# Editing a nanobody against an SseB N-terminal domain protein

The target is an SseB protein N-terminal domain-containing protein from an Actinomycetes bacterium, and the binder is a 123-residue nanobody.

Target sequence: MRGYVGVSVDELEALFVSTSISIPTLFAATSEFIATHSELGEEEHEFILSMLAAEESLELREAGQGYVLAVELPNSQIKEVGADSVSIDAPISLEWIACIFLVSPDGEELTWFAIDEVPSMLPSWRK

Starting nanobody: EVQLVESGGGVVQPGGSLRLSCAASGFINSNRPLYWYRQAAGIERELIAAISGENKKLYVDSVKGRFTISRDNSENTMYLQMNSLRAEDTGLYYCARYTDYDPDTGEPPTKIWGQGTLVTVSS

In silico complex, binder last:
């Protein structure tokens, strides 16, 4: 299952240093989310969920960019806890990260990065 | 039935610009997200940009700052303005959307594609 979560730049950096991060709750296409959005296709569900995580990421800081992790969660370790959210008891492994989105300060644009592109970008993102 | 038609592809030198259009024909009942995909030779079709009905935008990093996605809902047309073109931008460009939901059938929407428009960046 793919989960989406807003993170700070500090959390993002820690993920690459420690290769894991503890995040209790992620946005995801739960059974309830799919049922209430049955008129939408799969990529449209993912777009909505990524934008929810983008809004969350902008609330984590006063100004500047936001950051979203797209995480391929092992189904055996997740539990649906809300209409659009799941919890996970284990730390999120760097190996589970599918991609990262950079969120513009106004929340209007996401930029998709492959995971292997992120370490070289982090120094410029912290400025 | 909705049909998508891409246009605006061509041959251009590195550093050049092109504007792609995706026109939708037929009855369109909803303001769904619209997508641009690119397919280079020997590679699967990849998403490069998307725009929501509320004008929220997504880009892949390789095109961010060079490409601009936009939409004109009054003309049922989406655009991709491509600036600072590079050789690696060469490929077949497709637009896509989902069909409108039909409550009578209850079936999930399906993705539909245009025919593609070819962009060649070469010196």
């Amino acid at each position: 299952m793919r989960g989406y979560v807003g993170v700070s730049v500090d959390e993002l950096e820690a993920l690459f240093v420690s290769t894991s991060i503890s995040i209790p709750t992620l946005f995801a296409a739960t059974s309830e989310f799919i049922a209430t959005h049955s008129e939408l296709g799969e990529e449209e569900h993912e777009f909505i969920l990524s934008m929810l995580a983008a809004e969350e990421s902008l609330e984590l800081r006063e100004a500047g960019q936001g950051y979203v992790l797209a995480v391929e969660l092992p189904n055996s370790q997740i539990k649906e806890v809300g209409a659009d959210s799941v919890s996970i008891d284990a730390p999120i492994s760097l190996e589970w990260i599918a991609c990262i989105f950079l969120v513009s300060p106004d929340g209007e644009e996401l930029t998709w990065f492959a995971i292997d592109e992120v370490p070289s970008m982090l120094p410029s993102w912290r400025k | 039935e909705v049909q998508l038609v891409e246009s605006g592809g061509g041959v251009v030198q590195p550093g050049g610009s092109l504007r792609l259009s995706c026109a939708a024909s037929g009855f369109i009942n909803s303001n769904r997200p619209l997508y641009w995909y690119r397919q280079a030779a020997g590679i699967e079709r990849e998403l490069i940009a998307a725009i929501s009905g509320e004008n929220k935008k997504l880009y892949v990093d390789s095109v961010k700052g060079r490409f601009t996605i936009s939409r004109d809902n009054s003309e049922n047309t989406m655009y991709l303005q491509m600036n600072s073109l590079r050789a690696e931008d060469t490929g077949l460009y497709y637009c896509a959307r989902y069909t409108d939901y039909d409550p009578d059938t209850g079936e999930p929407p399906t993705k539909i594609w245009g025919q593609g428009t070819l962009v060649t960046v070469s010196s």

Residues are numbered sequentially along each chain, not by an antibody scheme. All structures and outcomes here come from computation rather than experiment.

## The site

The target offers an acidic surface in two parts. A loop at Ser38–Gly41 leads into a helix carrying Glu43, Glu44 and Phe47, and this region meets the binder's CDR1 and CDR3 loops. Nearby, a target strand at Glu109–Phe113 pairs backbone to backbone with CDR2 and the adjoining framework. Side chains from CDR2 also cover the target's hydrophobic Phe47, Met51 and Phe101.

Each trial changes one binder residue in the best design so far.

## Trial 1: Arg32→Gly

With Arg32→Gly in place, the binder is predicted to fall far short of the starting design. In CDR1, Arg32 forms a salt bridge with the target's Glu44 and a hydrogen bond to its Glu39 backbone. Glycine has no side chain and keeps neither, which probably explains the loss. Arg32 stays.

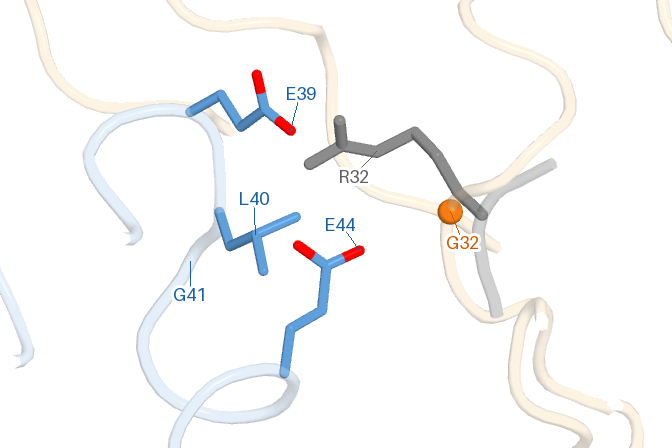
Arg32→Gly, with the old side chain in gray, the new residue in orange and target Glu39, Leu40, Gly41 and Glu44 in blue. These views use one predicted model apiece and draw its polar contacts as dashes; only those that persist from model to model count as bonds in the text.

## Trial 2: Thr99→Ser

Carrying Thr99→Ser, the modelled complex appears more stable than the starting one. This CDR3 edit removes a methyl group, and neither residue makes lasting contact with the target, so the contacts do not explain the gain. Ser99 is carried forward.

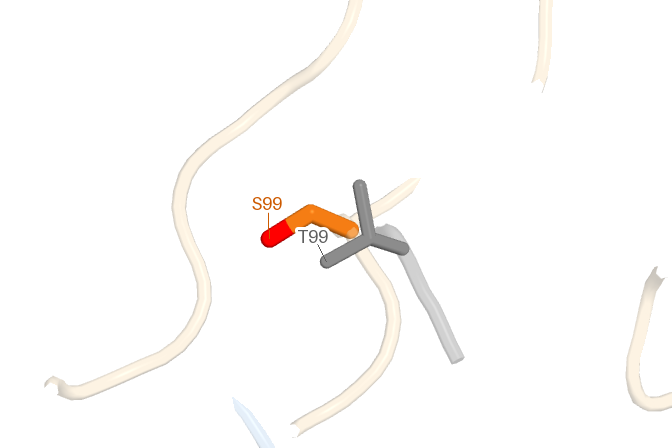
Thr99→Ser, with no target residue close enough to draw.

## Trial 3: Tyr59→Trp

With Tyr59→Trp, predicted binding ranks alongside that of the best design so far. This CDR2 position bonds to the backbone of target Leu110 and Trp112 through its own backbone, which tryptophan can do equally well. Other contacts shift: binder Lys57 now touches target Glu109, while binder Lys64 loses its salt bridge to that residue and some packing elsewhere disappears. Tyr59 stays.

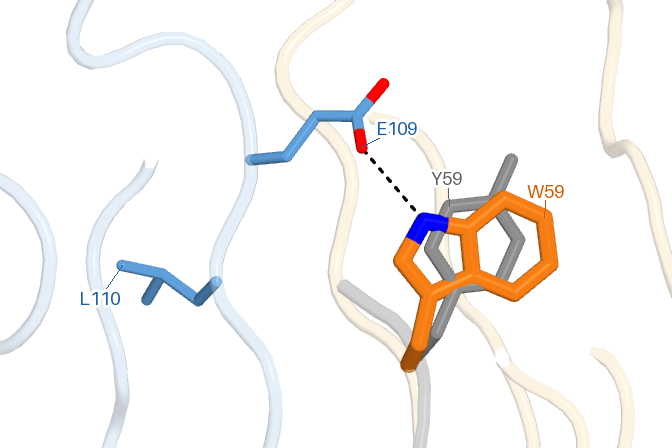
Tyr59→Trp beside target Glu109 and Leu110.

## Trial 4: Tyr98→Glu

If Tyr98→Glu were made, binding would be expected to weaken. Tyr98, in CDR3, lies against target Gly41, Glu43 and Glu44 and hydrogen-bonds to the Glu43 backbone. Glutamate keeps only the Gly41 contact and brings a negative charge close to Glu43. Lost contacts and repulsion may both contribute, and the edit is dropped.

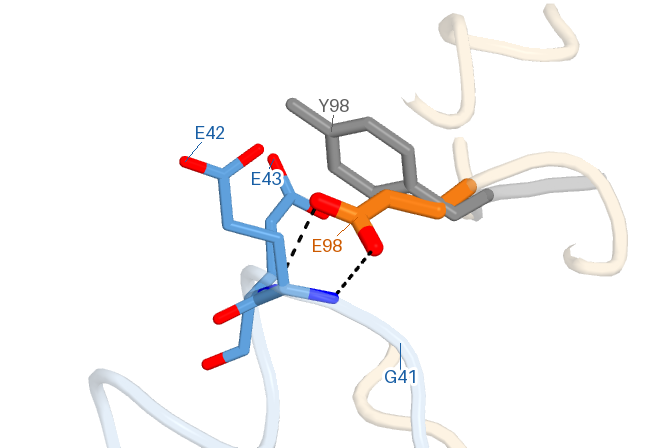
Tyr98→Glu near target Gly41, Glu42 and Glu43, with the old binder laid onto the new pose.

## Trial 5: Tyr101→Phe

With Tyr101→Phe in place, the binder is predicted to underperform the best design so far. Both rings rest on target Glu39 from CDR3, so the contacts show no cause. Phenylalanine lacks only the hydroxyl, which suggests that a polar group is useful beside this acidic loop. Tyr101 stays.

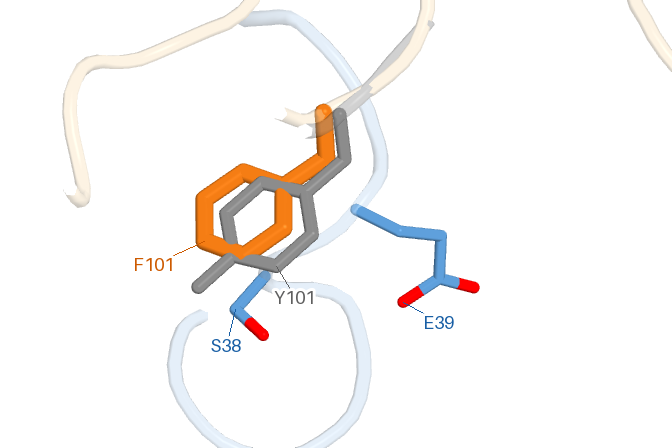
Tyr101→Phe beside target Ser38 and Glu39.

## Trial 6: Tyr98→Asp

Carrying Tyr98→Asp, the modelled complex appears less stable than that of the best design so far. Aspartate still touches target Glu44, but it gives up tyrosine's wider packing and its hydrogen bond. It also places a carboxylate near target Glu43 and Glu44, probably a poor exchange for a neutral ring. The edit is dropped.

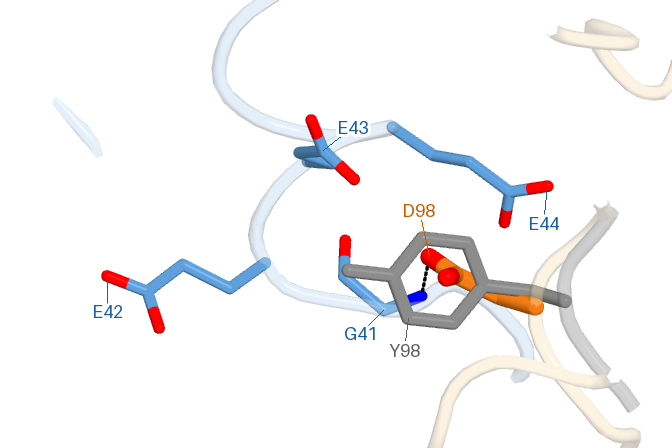
Tyr98→Asp near target Gly41, Glu42, Glu43 and Glu44.

## Trial 7: Lys57→Ala

With Lys57→Ala, predicted binding ranks far below that of the best design so far. Lys57, in CDR2, pairs its backbone with those of target Glu108 and Leu110. Alanine could in principle do the same, but this variant cannot be placed reliably on the target, so the cause remains unclear. Lys57 stays.

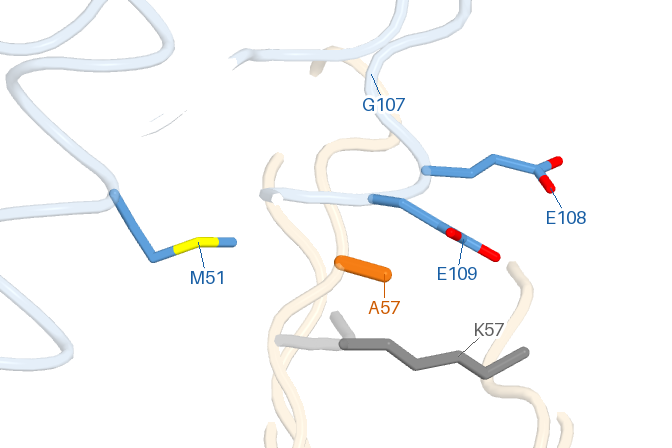
Lys57→Ala with target Met51, Gly107, Glu108 and Glu109.

## Trial 8: Pro33→Val

If Pro33→Val were made, binding would be expected to improve. Both residues sit against target Glu44 and Phe47 from CDR1. Valine, unlike proline, has a backbone NH to donate, and its backbone now hydrogen-bonds to Glu44. Binder Lys56 and Leu58 also settle onto target Phe47. These gains plausibly outweigh some lost packing on target Glu39 and Leu40. Val33 is carried forward with Ser99.

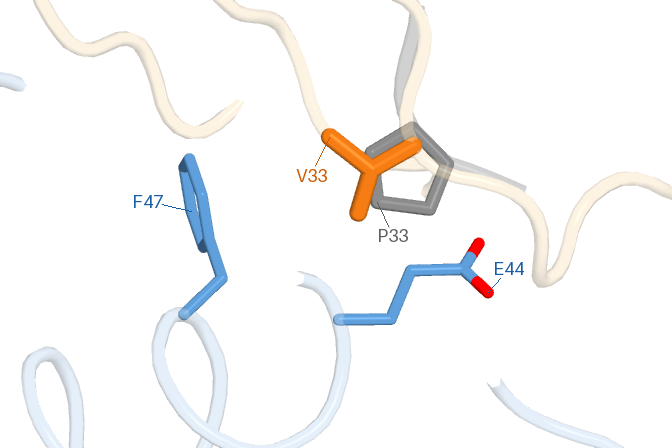
Pro33→Val beside target Glu44 and Phe47.

## Trial 9: Arg32→His

With Arg32→His in place, the binder is predicted to outbind the best design so far. Arginine's salt bridge to target Glu44 and bond to the Glu39 backbone give way to a ring that rests on Glu44 and hydrogen-bonds to it. Histidine is usually mostly neutral, so, taken with the glycine result, this suggests that engaging Glu44 matters more than carrying a positive charge. His32 joins Val33 and Ser99.

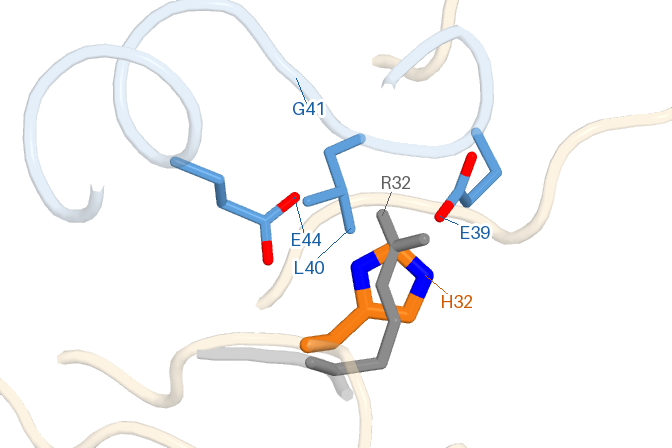
Arg32→His near target Glu39, Leu40, Gly41 and Glu44.

## Trial 10: Pro109→Trp

Carrying Pro109→Trp, the modelled complex appears much less stable than that of the best design so far. Pro109, in CDR3, touches target Leu40, whereas tryptophan spreads across the loop from Ser38 to Gly41. However, binder Tyr37 and Tyr98 lose their hydrogen bonds to target Glu43, and binder Lys56 leaves target Phe47. The bulky ring seems to gain local contact at the expense of the wider interface. Pro109 stays.

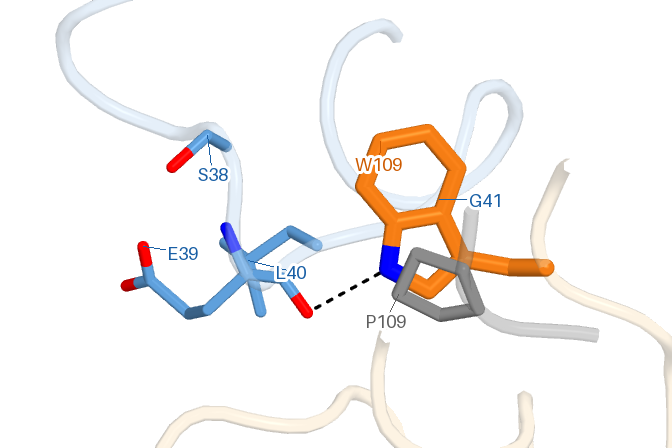
Pro109→Trp beside target Ser38, Glu39, Leu40 and Gly41.

## Trial 11: Pro109→Arg

With Pro109→Arg, predicted binding ranks far below that of the best design so far. Arginine keeps proline's contact with target Leu40, bonds to the Glu39 and Leu40 backbones and forms a salt bridge with Glu44. Meanwhile binder His32 loses its hold on that glutamate, and binder Ala50 leaves target Phe47. As with tryptophan, a larger side chain appears to displace more valuable contacts. The edit is dropped.

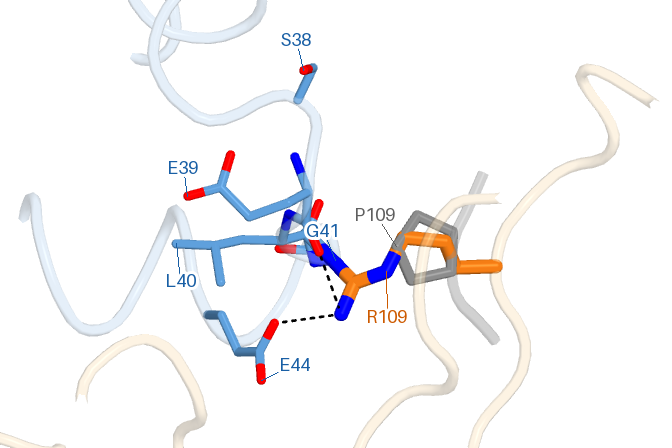
Pro109→Arg with target Ser38, Glu39, Leu40, Gly41 and Glu44.

## Trial 12: Tyr98→His

If Tyr98→His were made, binding would be expected to suffer badly. Histidine touches the same target residues as tyrosine but lacks the bond to the Glu43 backbone, perhaps because it is shorter. Binder His32 also loses its contacts with target Glu44, and new packing of binder Tyr35 on target Glu43 does not seem to compensate. Tyr98 stays.

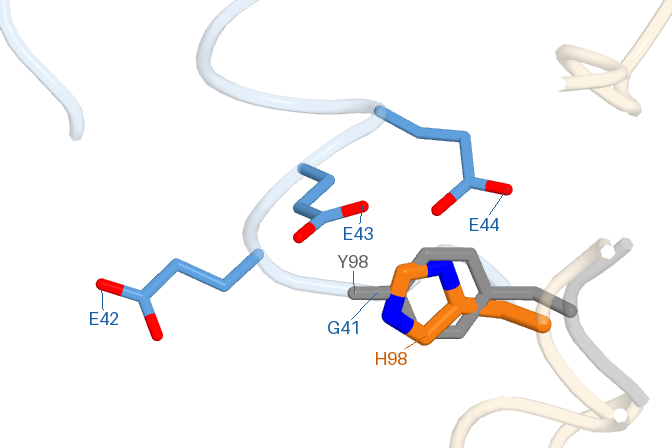
Tyr98→His near target Gly41, Glu42, Glu43 and Glu44.

## Trial 13: Tyr101→Asn

With Tyr101→Asn in place, the binder is predicted to roughly match the best design so far. Asparagine keeps the contact with target Glu39 and adds a hydrogen bond to the backbone of target Ser38. Since phenylalanine fares worse, polarity seems more useful here than an aromatic ring. With no clear gain, Tyr101 stays.

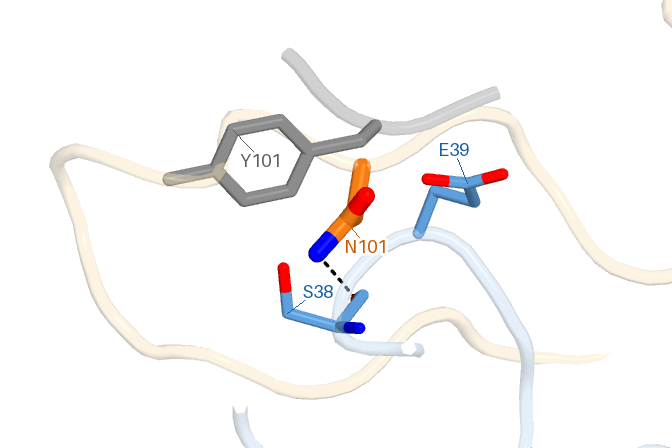
Tyr101→Asn beside target Ser38 and Glu39.

## Trial 14: Tyr59→Trp

Carrying Tyr59→Trp, now alongside His32 and Val33, the modelled complex appears about as stable as that of the best design so far. The backbone pairing again survives. Tryptophan adds a hydrogen bond to target Glu109, which binder Lys57 also touches, while binder Ala50 leaves target Phe47. These changes may offset one another, and the edit is not kept.

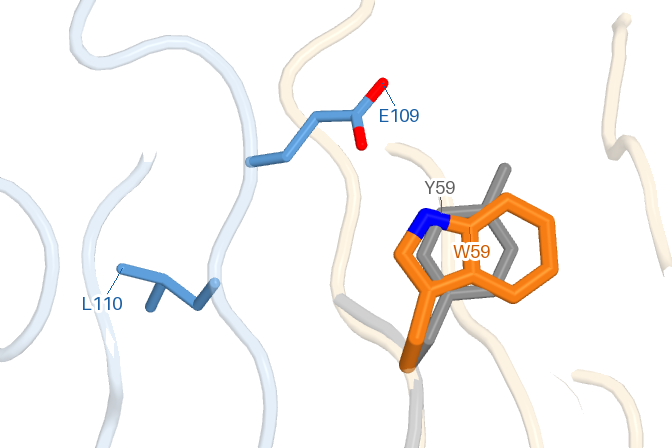
Tyr59→Trp with target Glu109 and Leu110.

## Trial 15: Tyr98→Arg

With Tyr98→Arg, predicted binding ranks far below that of the best design so far. Arginine lies against target Leu40 and Glu44 without forming a salt bridge, and tyrosine's contacts with target Gly41 and Glu43 vanish. Binder Tyr35 gains a hydrogen bond to target Glu44, but binder His32 and Val33 lose theirs. Opposite charge apparently cannot replace tyrosine's fit, and Tyr98 stays.

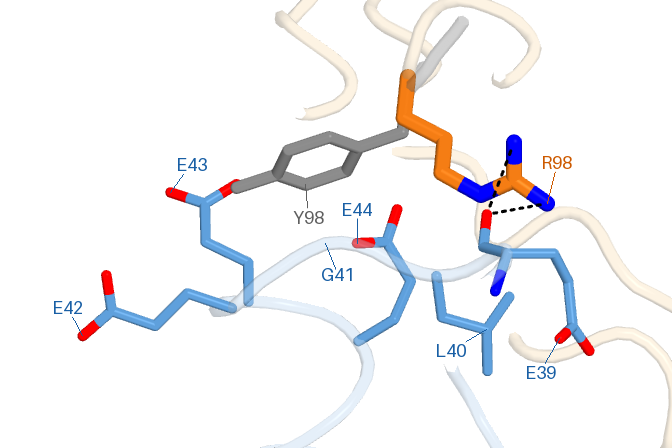
Tyr98→Arg with target residues Glu39 through Glu44.

## The resulting design

The best design overall carries Arg32→His, Pro33→Val and Thr99→Ser. It is predicted to bind far better than the starting nanobody, and its interface is modelled with confidence.

Final nanobody: EVQLVESGGGVVQPGGSLRLSCAASGFINSNHVLYWYRQAAGIERELIAAISGENKKLYVDSVKGRFTISRDNSENTMYLQMNSLRAEDTGLYYCARYSDYDPDTGEPPTKIWGQGTLVTVSS

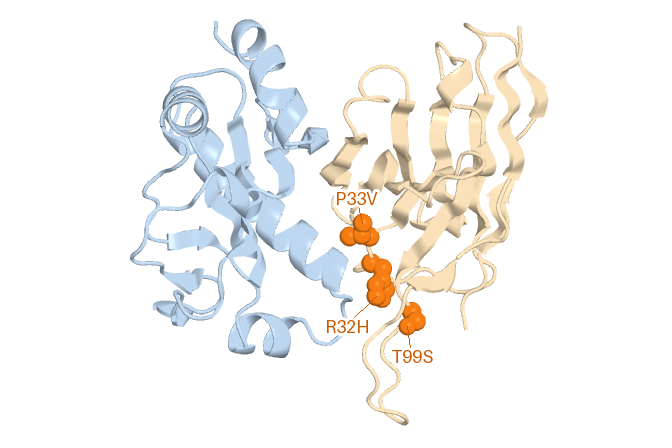
The whole final complex, with the target in pale blue, the binder in pale orange and the side chains that differ from the start as orange spheres.

## What this target wants from a binder

At the target's acidic helix, the predictions favor well-placed hydrogen bonds and close packing over added positive charge. Binder position 32 does best with a polar side chain that reaches target Glu44, and position 33 with a small hydrophobic residue whose backbone can bond to it. At position 98, tyrosine beats every replacement tried, and it alone bonds to the target's Glu43 backbone. Elsewhere in CDR3, the predictions favor a polar residue at 101, compact proline at 109 and, for unexplained reasons, serine at 99.

Along the target's strand, the favored design pairs backbones through binder residues 57, 59 and 61, while CDR2 covers target Phe47. Binder position 59 accepts tyrosine or tryptophan, but Lys57 is best retained.

The predictions argue against stripping the side chain from binder position 32 or 57, putting either charge at 98, removing the polar group at 101 and enlarging 109, where new contacts come with losses at the target's Glu43, Glu44 or Phe47.